Target, an S1 motif domain-containing protein from Endopterygota: MENSNVAVLAGDIISEPMEMMKASKKVILGPGLRIEKDTVRASKCGLLKMKPPNTFWIDAYQKRYVPNRGELVIGVVMAKMGDIFRLDIGGSEPASLSYMAFEGATKKNRPDVNVGDIVYARLLIAHPDVEPELVCVDSHGKKGKLGVLHDGFMLG

Starting minibinder, 63 residues: SPSNLIFQPNPDVPPEKVSDPEDERLMSEVDRLLYAANQGDLEAERRLIELMRENGYEVIVVQ

Predicted starting complex, target first:
Amino acid sequence: MENSNVAVLAGDIISEPMEMMKASKKVILGPGLRIEKDTVRASKCGLLKMKPPNTFWIDAYQKRYVPNRGELVIGVVMAKMGDIFRLDIGGSEPASLSYMAFEGATKKNRPDVNVGDIVYARLLIAHPDVEPELVCVDSHGKKGKLGVLHDGFMLG
Amino acid sequence: SPSNLIFQPNPDVPPEKVSDPEDERLMSEVDRLLYAANQGDLEAERRLIELMRENGYEVIVVQ
């Protein structure tokens, strides 16, 4: 009767699969859902889908993006891994962003980038055989409108 | 054998190699095995684990 097309935001806790786990049912989580410490969360914004008996996934609003060199993208920081940030740009795999790819960055003056930040960046490397690479500077080393977006991500 | 199994995309598998839940040919067999496994059929559970792993999923045991 009622729909399985409930809108969800990234980070939302999804109760239906957890209820089935409490009932000792085996559950399939498709793309857009992950379990961590017995909690199922959406990793993408979109529509929650369910197929009987116990399969759940997210039909994401943002369609799969195919990275192309030179394109501007908005990414979400997924992880900090030493000198590299991993960003979700809506593609089939995450993109890398070096702290050195920001205007004025040095080992002593590292950009303030944290998990969950929204970053406006340009693809430096985009090839099927390699992980995409991003930069937050133009060809002259200037940030322009690139970088971490604060309190909103309206450009201009 | 554990009764609380979760199947989810294996992070070490490229997303394009993780089978789509809307693929009816694969999922009809998966659904049949899932139903049987949830009724206690241990052979169906073993087969389900194999099939899901072949299709880009990993198995998580949940407390």
């Amino acid at each position: 009767m009622e729909n399985s097309n409930v809108a969800v935001l990234a980070g939302d806790i999804i109760s239906e699969p957890m209820e089935m786990m409490k009932a000792s049912k085996k559950v399939i989580l498709g793309p857009g859902l992950r379990i961590e410490k017995d909690t199922v969360r959406a990793s993408k914004c979109g529509l929650l889908k369910m197929k009987p008996p116990n399969t759940f996934w997210i039909d994401a609003y943002q369609k799969r993006y195919v990275p192309n060199r030179g394109e501007l993208v908005i990414g979400v920081v997924m992880a900090k891994m030493g000198d590299i940030f991993r960003l979700d740009i809506g593609g089939s795999e995450p993109a890398s962003l070096s702290y050195m790819a920001f205007e004025g960055a040095t080992k002593k003056n590292r950009p303030d980038v944290n998990v969950g930040d929204i970053v406006y960046a340009r693809l430096l490397i985009a090839h099927p055989d390699v992980e995409p690479e991003l930069v937050c500077v133009d060809s002259h080393g200037k940030k322009g409108k690139l970088g971490v977006l604060h309190d909103g991500f309206m450009l201009g | 054998s554990p009764s609380n199994l979760i199947f989810q995309p294996n992070p070490d598998v490229p997303p394009e190699k993780v089978s789509d839940p809307e693929d009816e040919r694969l999922m009809s067999e998966v659904d049949r095995l899932l139903y049987a496994a949830n009724q206690g059929d241990l052979e169906a559970e073993r087969r389900l684990i194999e099939l899901m792993r072949e299709n880009g999923y990993e198995v998580i045991v949940v407390q």

The site centred on target residues K25 to I35, flanked by M21 and by K51 to W57. The binder's first strand paired with the target backbone at V27 and L29, while a loop and two helices covered the neighbouring surface. All structures and effects described here were computed, with the predicted complexes assessed at their interface, and none was measured. Each design was built on and compared with the incumbent, the best design up to that point.

## Design 1: Q8E

With Q8E, the complex was predicted to form far less readily. Binder Q8, in the first strand, had hydrogen-bonded to the backbone of target I35, and the variant could not be placed reliably. Glutamate keeps the shape of glutamine but is charged and cannot donate a hydrogen bond, so the amide may have been important.

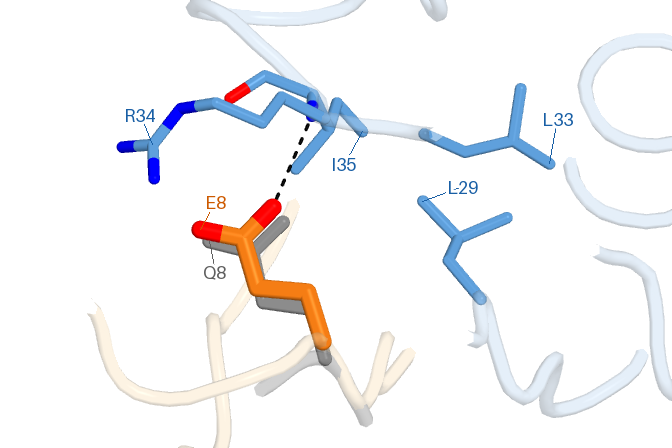
Q8E near target L29, L33, R34 and I35, with the old side chain gray, the new one orange and target residues blue. Dashes in these pictures mark polar contacts in a single prediction; the text counts only contacts that most of the models share.

## Design 2: P9H/E22I

Relative to the incumbent, P9H/E22I made the predicted interaction much weaker. Binder P9 had rested against target G30 and P31, and loop residue E22 against target W57. No dependable binding arrangement emerged, and the two changes could not be assessed separately.

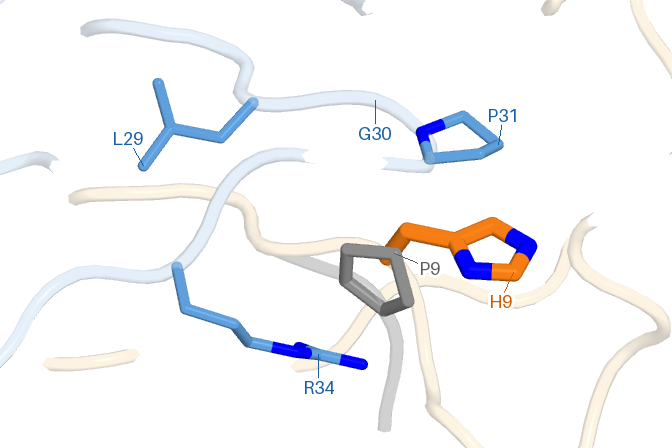
P9H beside target L29, G30, P31 and R34.

## Design 3: N38D

Our calculations indicated that N38D disfavored complex formation. In the binder's first helix, N38 had packed against target K25 and K26 and hydrogen-bonded to the K26 backbone. Despite its complementary charge, aspartate only grazed these lysines and N54. Binder D31 and L34 also lost contact with target P53, suggesting a looser helix fit.

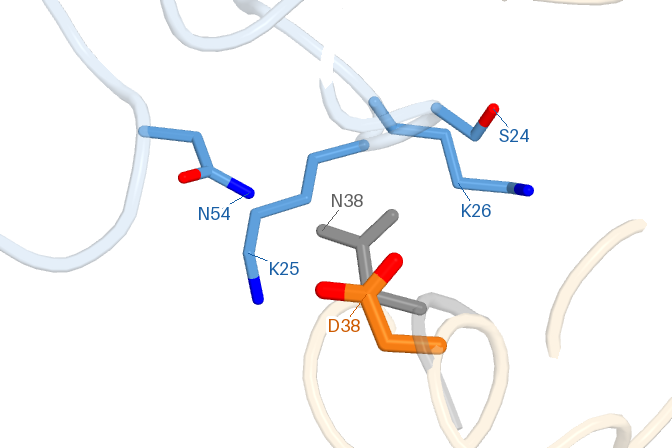
N38D with target S24, K25, K26 and N54.

## Design 4: P11D

The P11D variant was predicted to bind about as well as the incumbent. Binder loop residue P11 had only brushed target R34, whereas aspartate formed a salt bridge with it. Exposed ion pairs compete with water, which may explain the lack of benefit. The change was not kept.

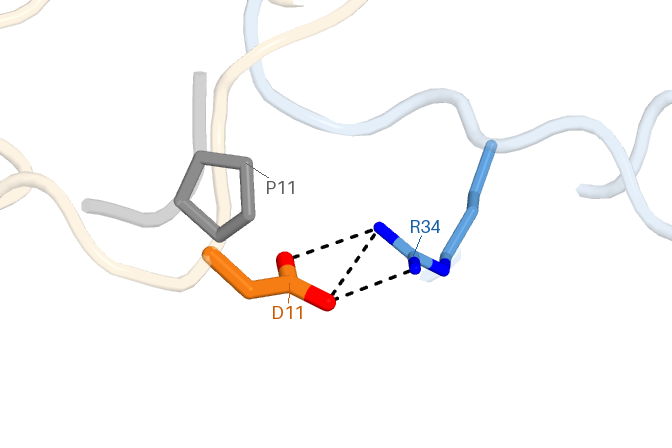
P11D next to target R34.

## Design 5: L34N

With L34N, the modelled complex formed less readily. Binder L34, in the first helix, had nestled among target K26, I28, P53 and N54. The shorter, polar asparagine kept only marginal contacts, and binder D31 lost its salt bridge to target K51. New packing of binder L48 against K26 evidently did not compensate.

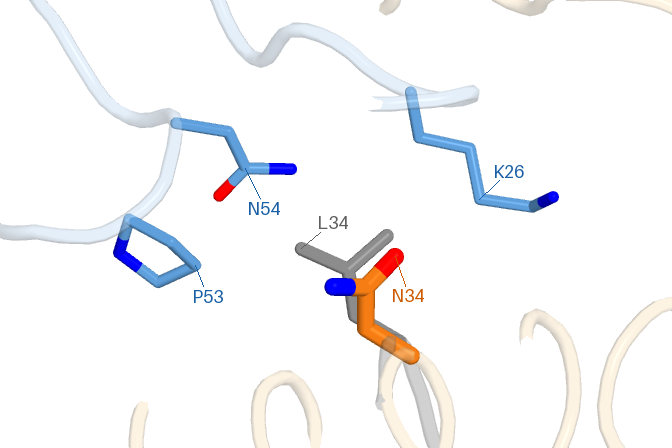
L34N with target K26, P53 and N54, the old binder superimposed on the new pose.

## Design 6: F7Y/L34E

F7Y/L34E greatly weakened the predicted interaction. Binder F7 had paired through its backbone with target V27 and L29 and packed against I28, as had L34. The variant's position on the target was uncertain. A charge at position 34 would fit the poor result of the polar asparagine there, but the tyrosine may also have contributed.

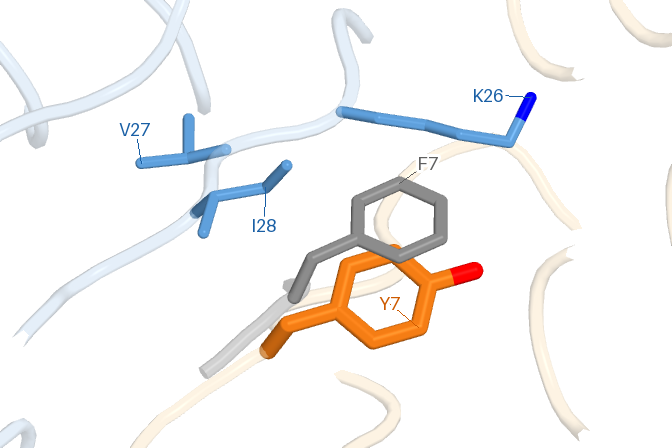
F7Y alongside target K26, V27 and I28.

## Design 7: Q8M

The calculations indicated that Q8M strongly disfavored complex formation. No reliable pose was obtained. Methionine is uncharged and similar in length to glutamine, but cannot reproduce its hydrogen bond to target I35. Unwanted charge alone therefore seemed unlikely to explain this position's sensitivity.

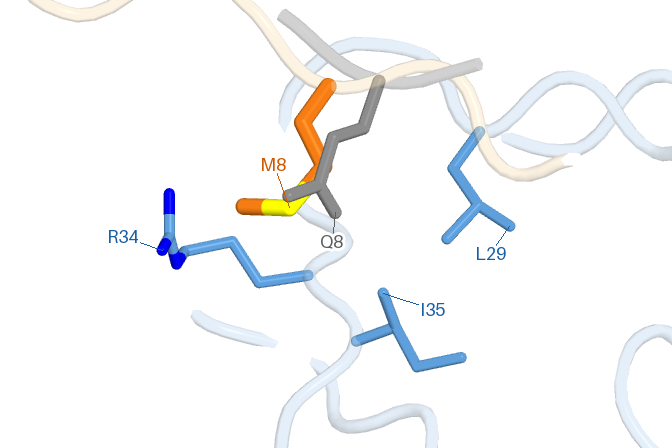
Q8M near target L29, R34 and I35, the variant superimposed on the earlier design's pose.

## Design 8: D31N

The D31N variant was predicted to be a far worse binder than the incumbent. Binder D31, in the first helix, had formed a salt bridge with target K51 and packed against P53. The variant had no well-defined placement. Since asparagine preserves the size but removes the charge, the ion pair probably helped anchor the helix.

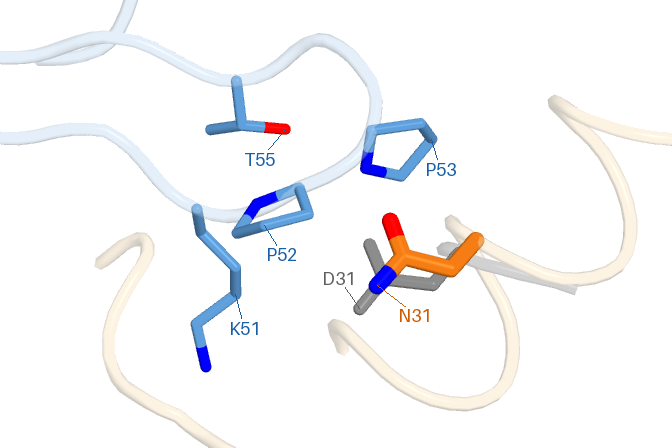
D31N with target K51, P52, P53 and T55.

## Design 9: S3Q/N38W

Upon introducing S3Q/N38W, the complex was predicted to form much less readily. Binder S3 had scarcely reached target K26, whereas N38 had engaged it closely. The variant could not be positioned with confidence. Tryptophan may have crowded the lysine-bearing target loop, although its effect was not isolated.

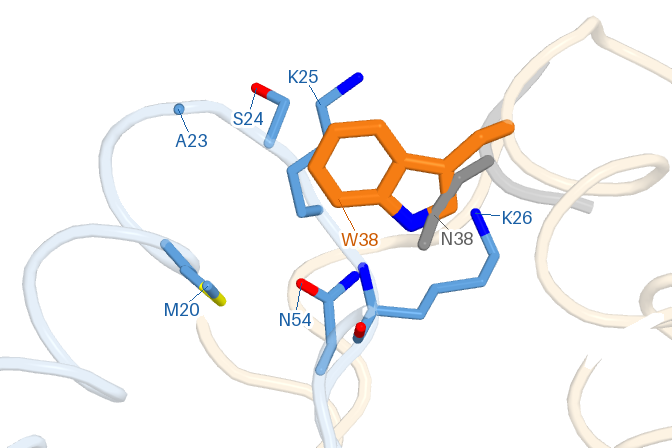
N38W near target M20, A23 to K26 and N54, the variant superimposed on the earlier design's pose.

## Design 10: I6V

Relative to the incumbent, I6V made the predicted interaction stronger. Binder I6, in the first strand, had packed against target M21, V27, L29 and I35, and valine retained all but V27. The smaller β-branched side chain may have seated more easily in this hydrophobic patch, though the contacts alone did not explain the gain. This design became the incumbent.

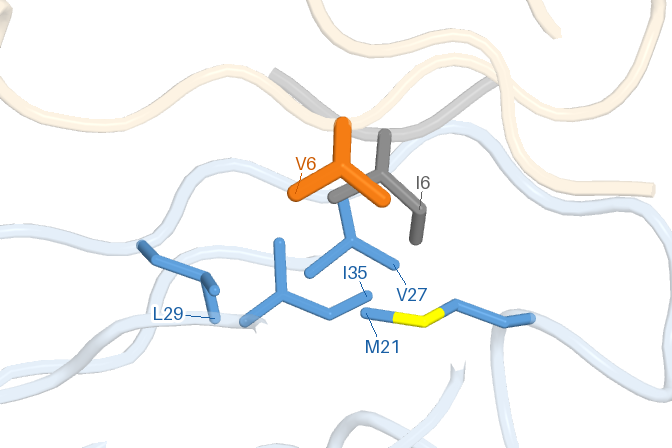
I6V among target M21, V27, L29 and I35.

## Design 11: Q8A/N38E

Our calculations indicated that Q8A/N38E disfavored complex formation. Binder A8 packed against target L29 but lost glutamine's contact with R34 and hydrogen bond to I35. E38 kept the hydrogen bond to the target K26 backbone but no longer packed against K25. Elsewhere, binder E58 lost a salt bridge to R34, while P21 and M27 gained contact with target T55. Neither change could be singled out.

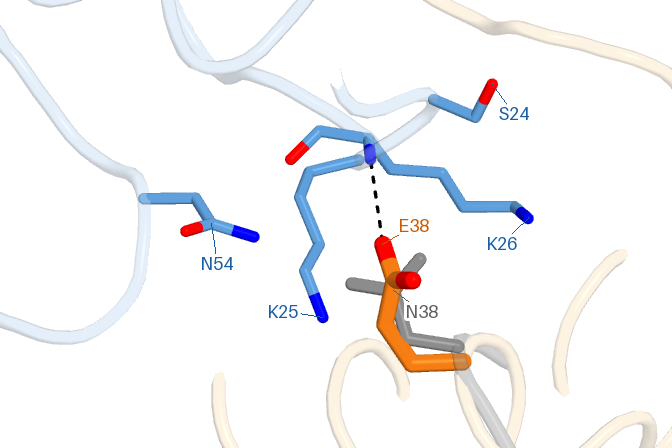
N38E with target S24, K25, K26 and N54, the old binder superimposed on the new pose.

## Design 12: N4T/N38D

The N4T/N38D variant was predicted to be a better binder than the incumbent. At the start of the binder strand, N4 had only skimmed target M21, S24 and K25. Threonine packed against all three and hydrogen-bonded to the backbone of S24, K25 and K26. D38 retained the K26 backbone hydrogen bond, adding a salt bridge to that lysine and a hydrogen bond to target N54.

N38D alone had been unfavorable in the starting sequence, so its contacts apparently depended on context. Both changes were carried forward with I6V.

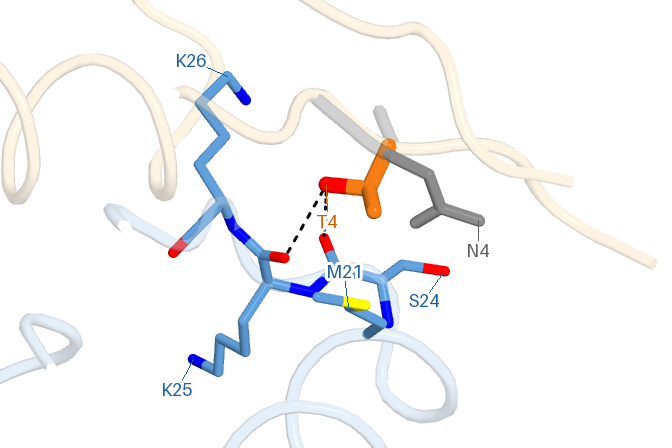
N4T against target M21, S24, K25 and K26.

## Design 13: Q8F

With Q8F, the modelled complex formed far less readily. Glutamine's hydrogen bond to target I35 was unavailable to phenylalanine, and no trustworthy pose resulted. Like glutamate and methionine, the ring may have occupied space without satisfying the target backbone. The small alanine had also lost this bond, but still permitted a defined pose.

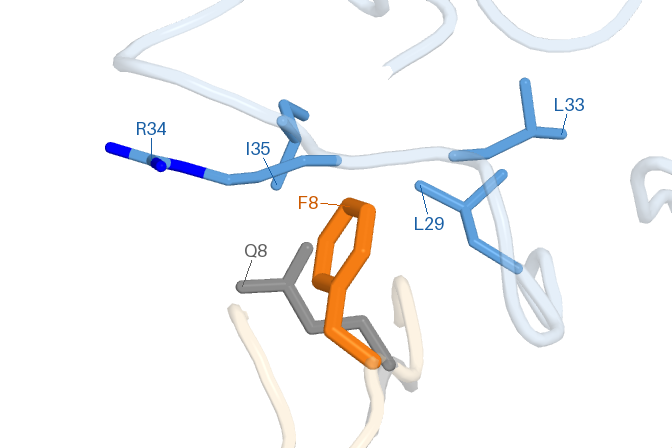
Q8F near target L29, L33, R34 and I35, the variant superimposed on the earlier design's pose.

## Design 14: M27W

M27W strengthened the predicted interaction. Binder M27, in the first helix, had packed only against target T55, whereas tryptophan also reached I28. Binder L34 gained contact with I28, and P21 gained contact with T55 and a backbone hydrogen bond to target K51. The broad indole probably filled space left by methionine. This design became the incumbent.

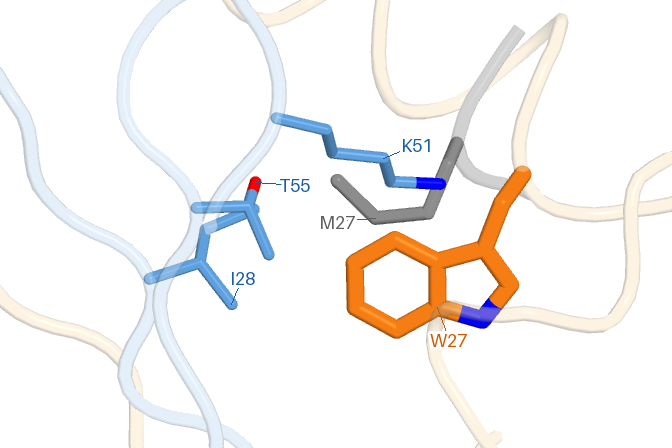
M27W with target I28, K51 and T55.

## Design 15: L5W/E16N

The calculations indicated that L5W/E16N strongly disfavored complex formation. Like leucine, binder W5 packed against target K26 and paired with the V27 backbone, while N16 lost glutamate's faint contacts with target R64 and S92. Binder T4 and A37 lost hydrogen bonds to K26, D38 lost packing against K25, and E22 came near the like-charged target D59. Tryptophan may have disturbed the cluster around K26, but it was not tested alone.

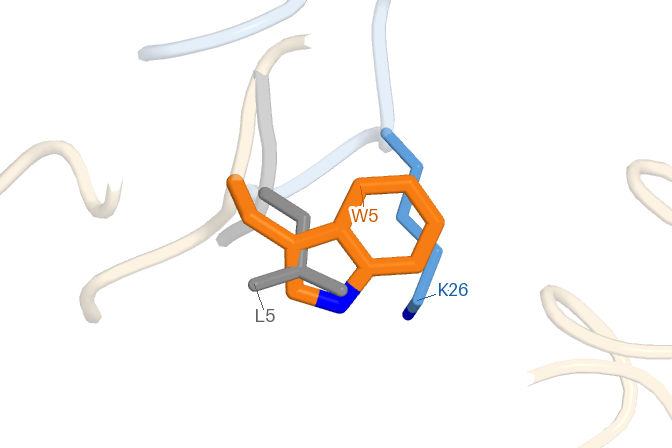
L5W beside target K26.

## Design 16: S19H/M52L

The S19H/M52L variant was predicted to be a worse binder than the incumbent. Neither serine nor histidine at binder loop position 19 contacted the target consistently. In the second helix, leucine packed against target I28 as methionine had. The contacts therefore offered no explanation for the decline.

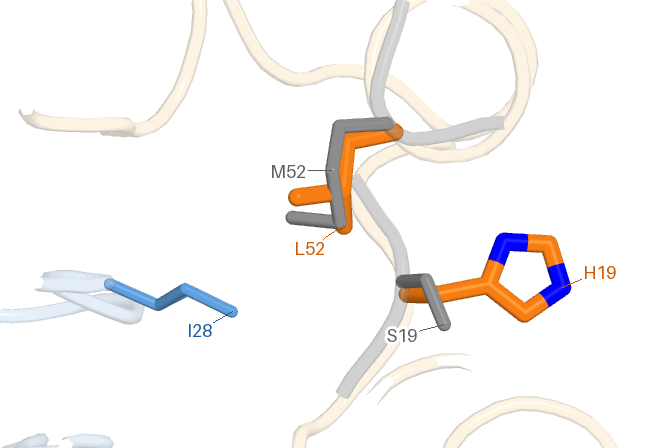
M52L and S19H, shown with target I28.

## Design 17: V18I

With V18I, the complex was predicted to form about as readily as before. Valine and isoleucine at this binder loop position both made only glancing contact with target P31, so the extra carbon apparently found little to pack against. The incumbent was retained.

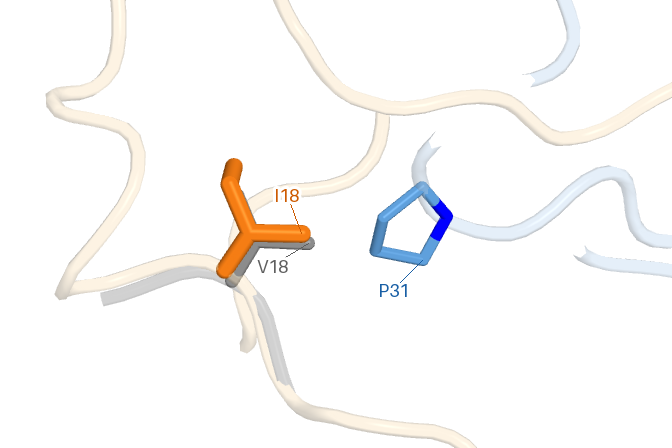
V18I near target P31.

## Design 18: T4N

Relative to the incumbent, T4N made the predicted interaction weaker. Restoring asparagine removed threonine's packing and hydrogen bonds to the target S24 to K26 backbone, leaving a slight contact with S24. Binder D38 also lost packing against K26. This reversion isolated a benefit of T4, whose hydroxyl and methyl group appeared well matched to the target loop.

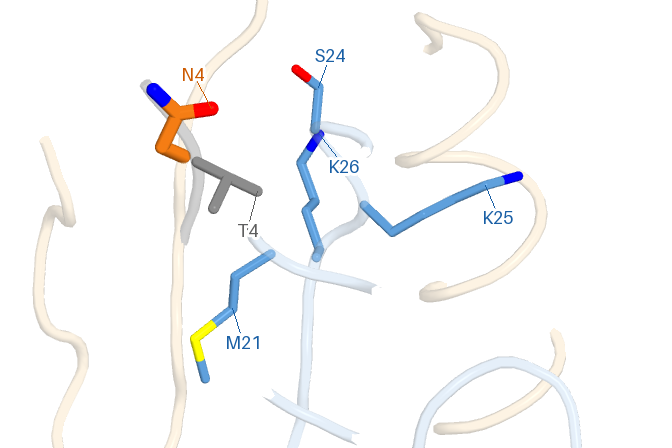
T4N with target M21, S24, K25 and K26.

## Final design and site preferences

The best design overall was design 14, carrying N4T/I6V/M27W/N38D. Its interface was modelled with confidence, and its predicted binding was far better than that of the starting sequence.

Final sequence: SPSTLVFQPNPDVPPEKVSDPEDERLWSEVDRLLYAADQGDLEAERRLIELMRENGYEVIVVQ

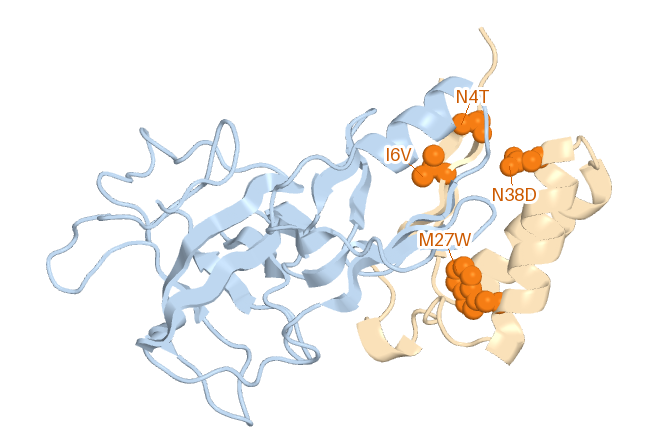
The final complex, with the target pale blue, the binder pale orange and side chains that differ from the start as orange spheres.

The predictions favored a binder strand paired with target V27 and L29 through L5 and F7. Along it, they preferred threonine at position 4 for the S24 to K26 backbone, a compact valine at 6 for the M21, L29 and I35 patch, and glutamine at 8 for the I35 backbone.

In the first helix, they favored tryptophan at 27 and leucine at 34 around target I28, and a negative charge at 31 opposite K51. Aspartate at 38 engaged K26 and N54 in designs containing T4 and V6, but its own benefit was not established. Binder E45 and M52 added contacts with K26 and I28, while P21 and E22 covered W57.

The predictions argued against replacing Q8, neutralizing D31 or making position 34 polar. Tryptophan near target K26, at binder position 5 or 38, was also suspect, although both instances came with a second change. The changes at peripheral loop positions 11 and 18 brought no predicted gain.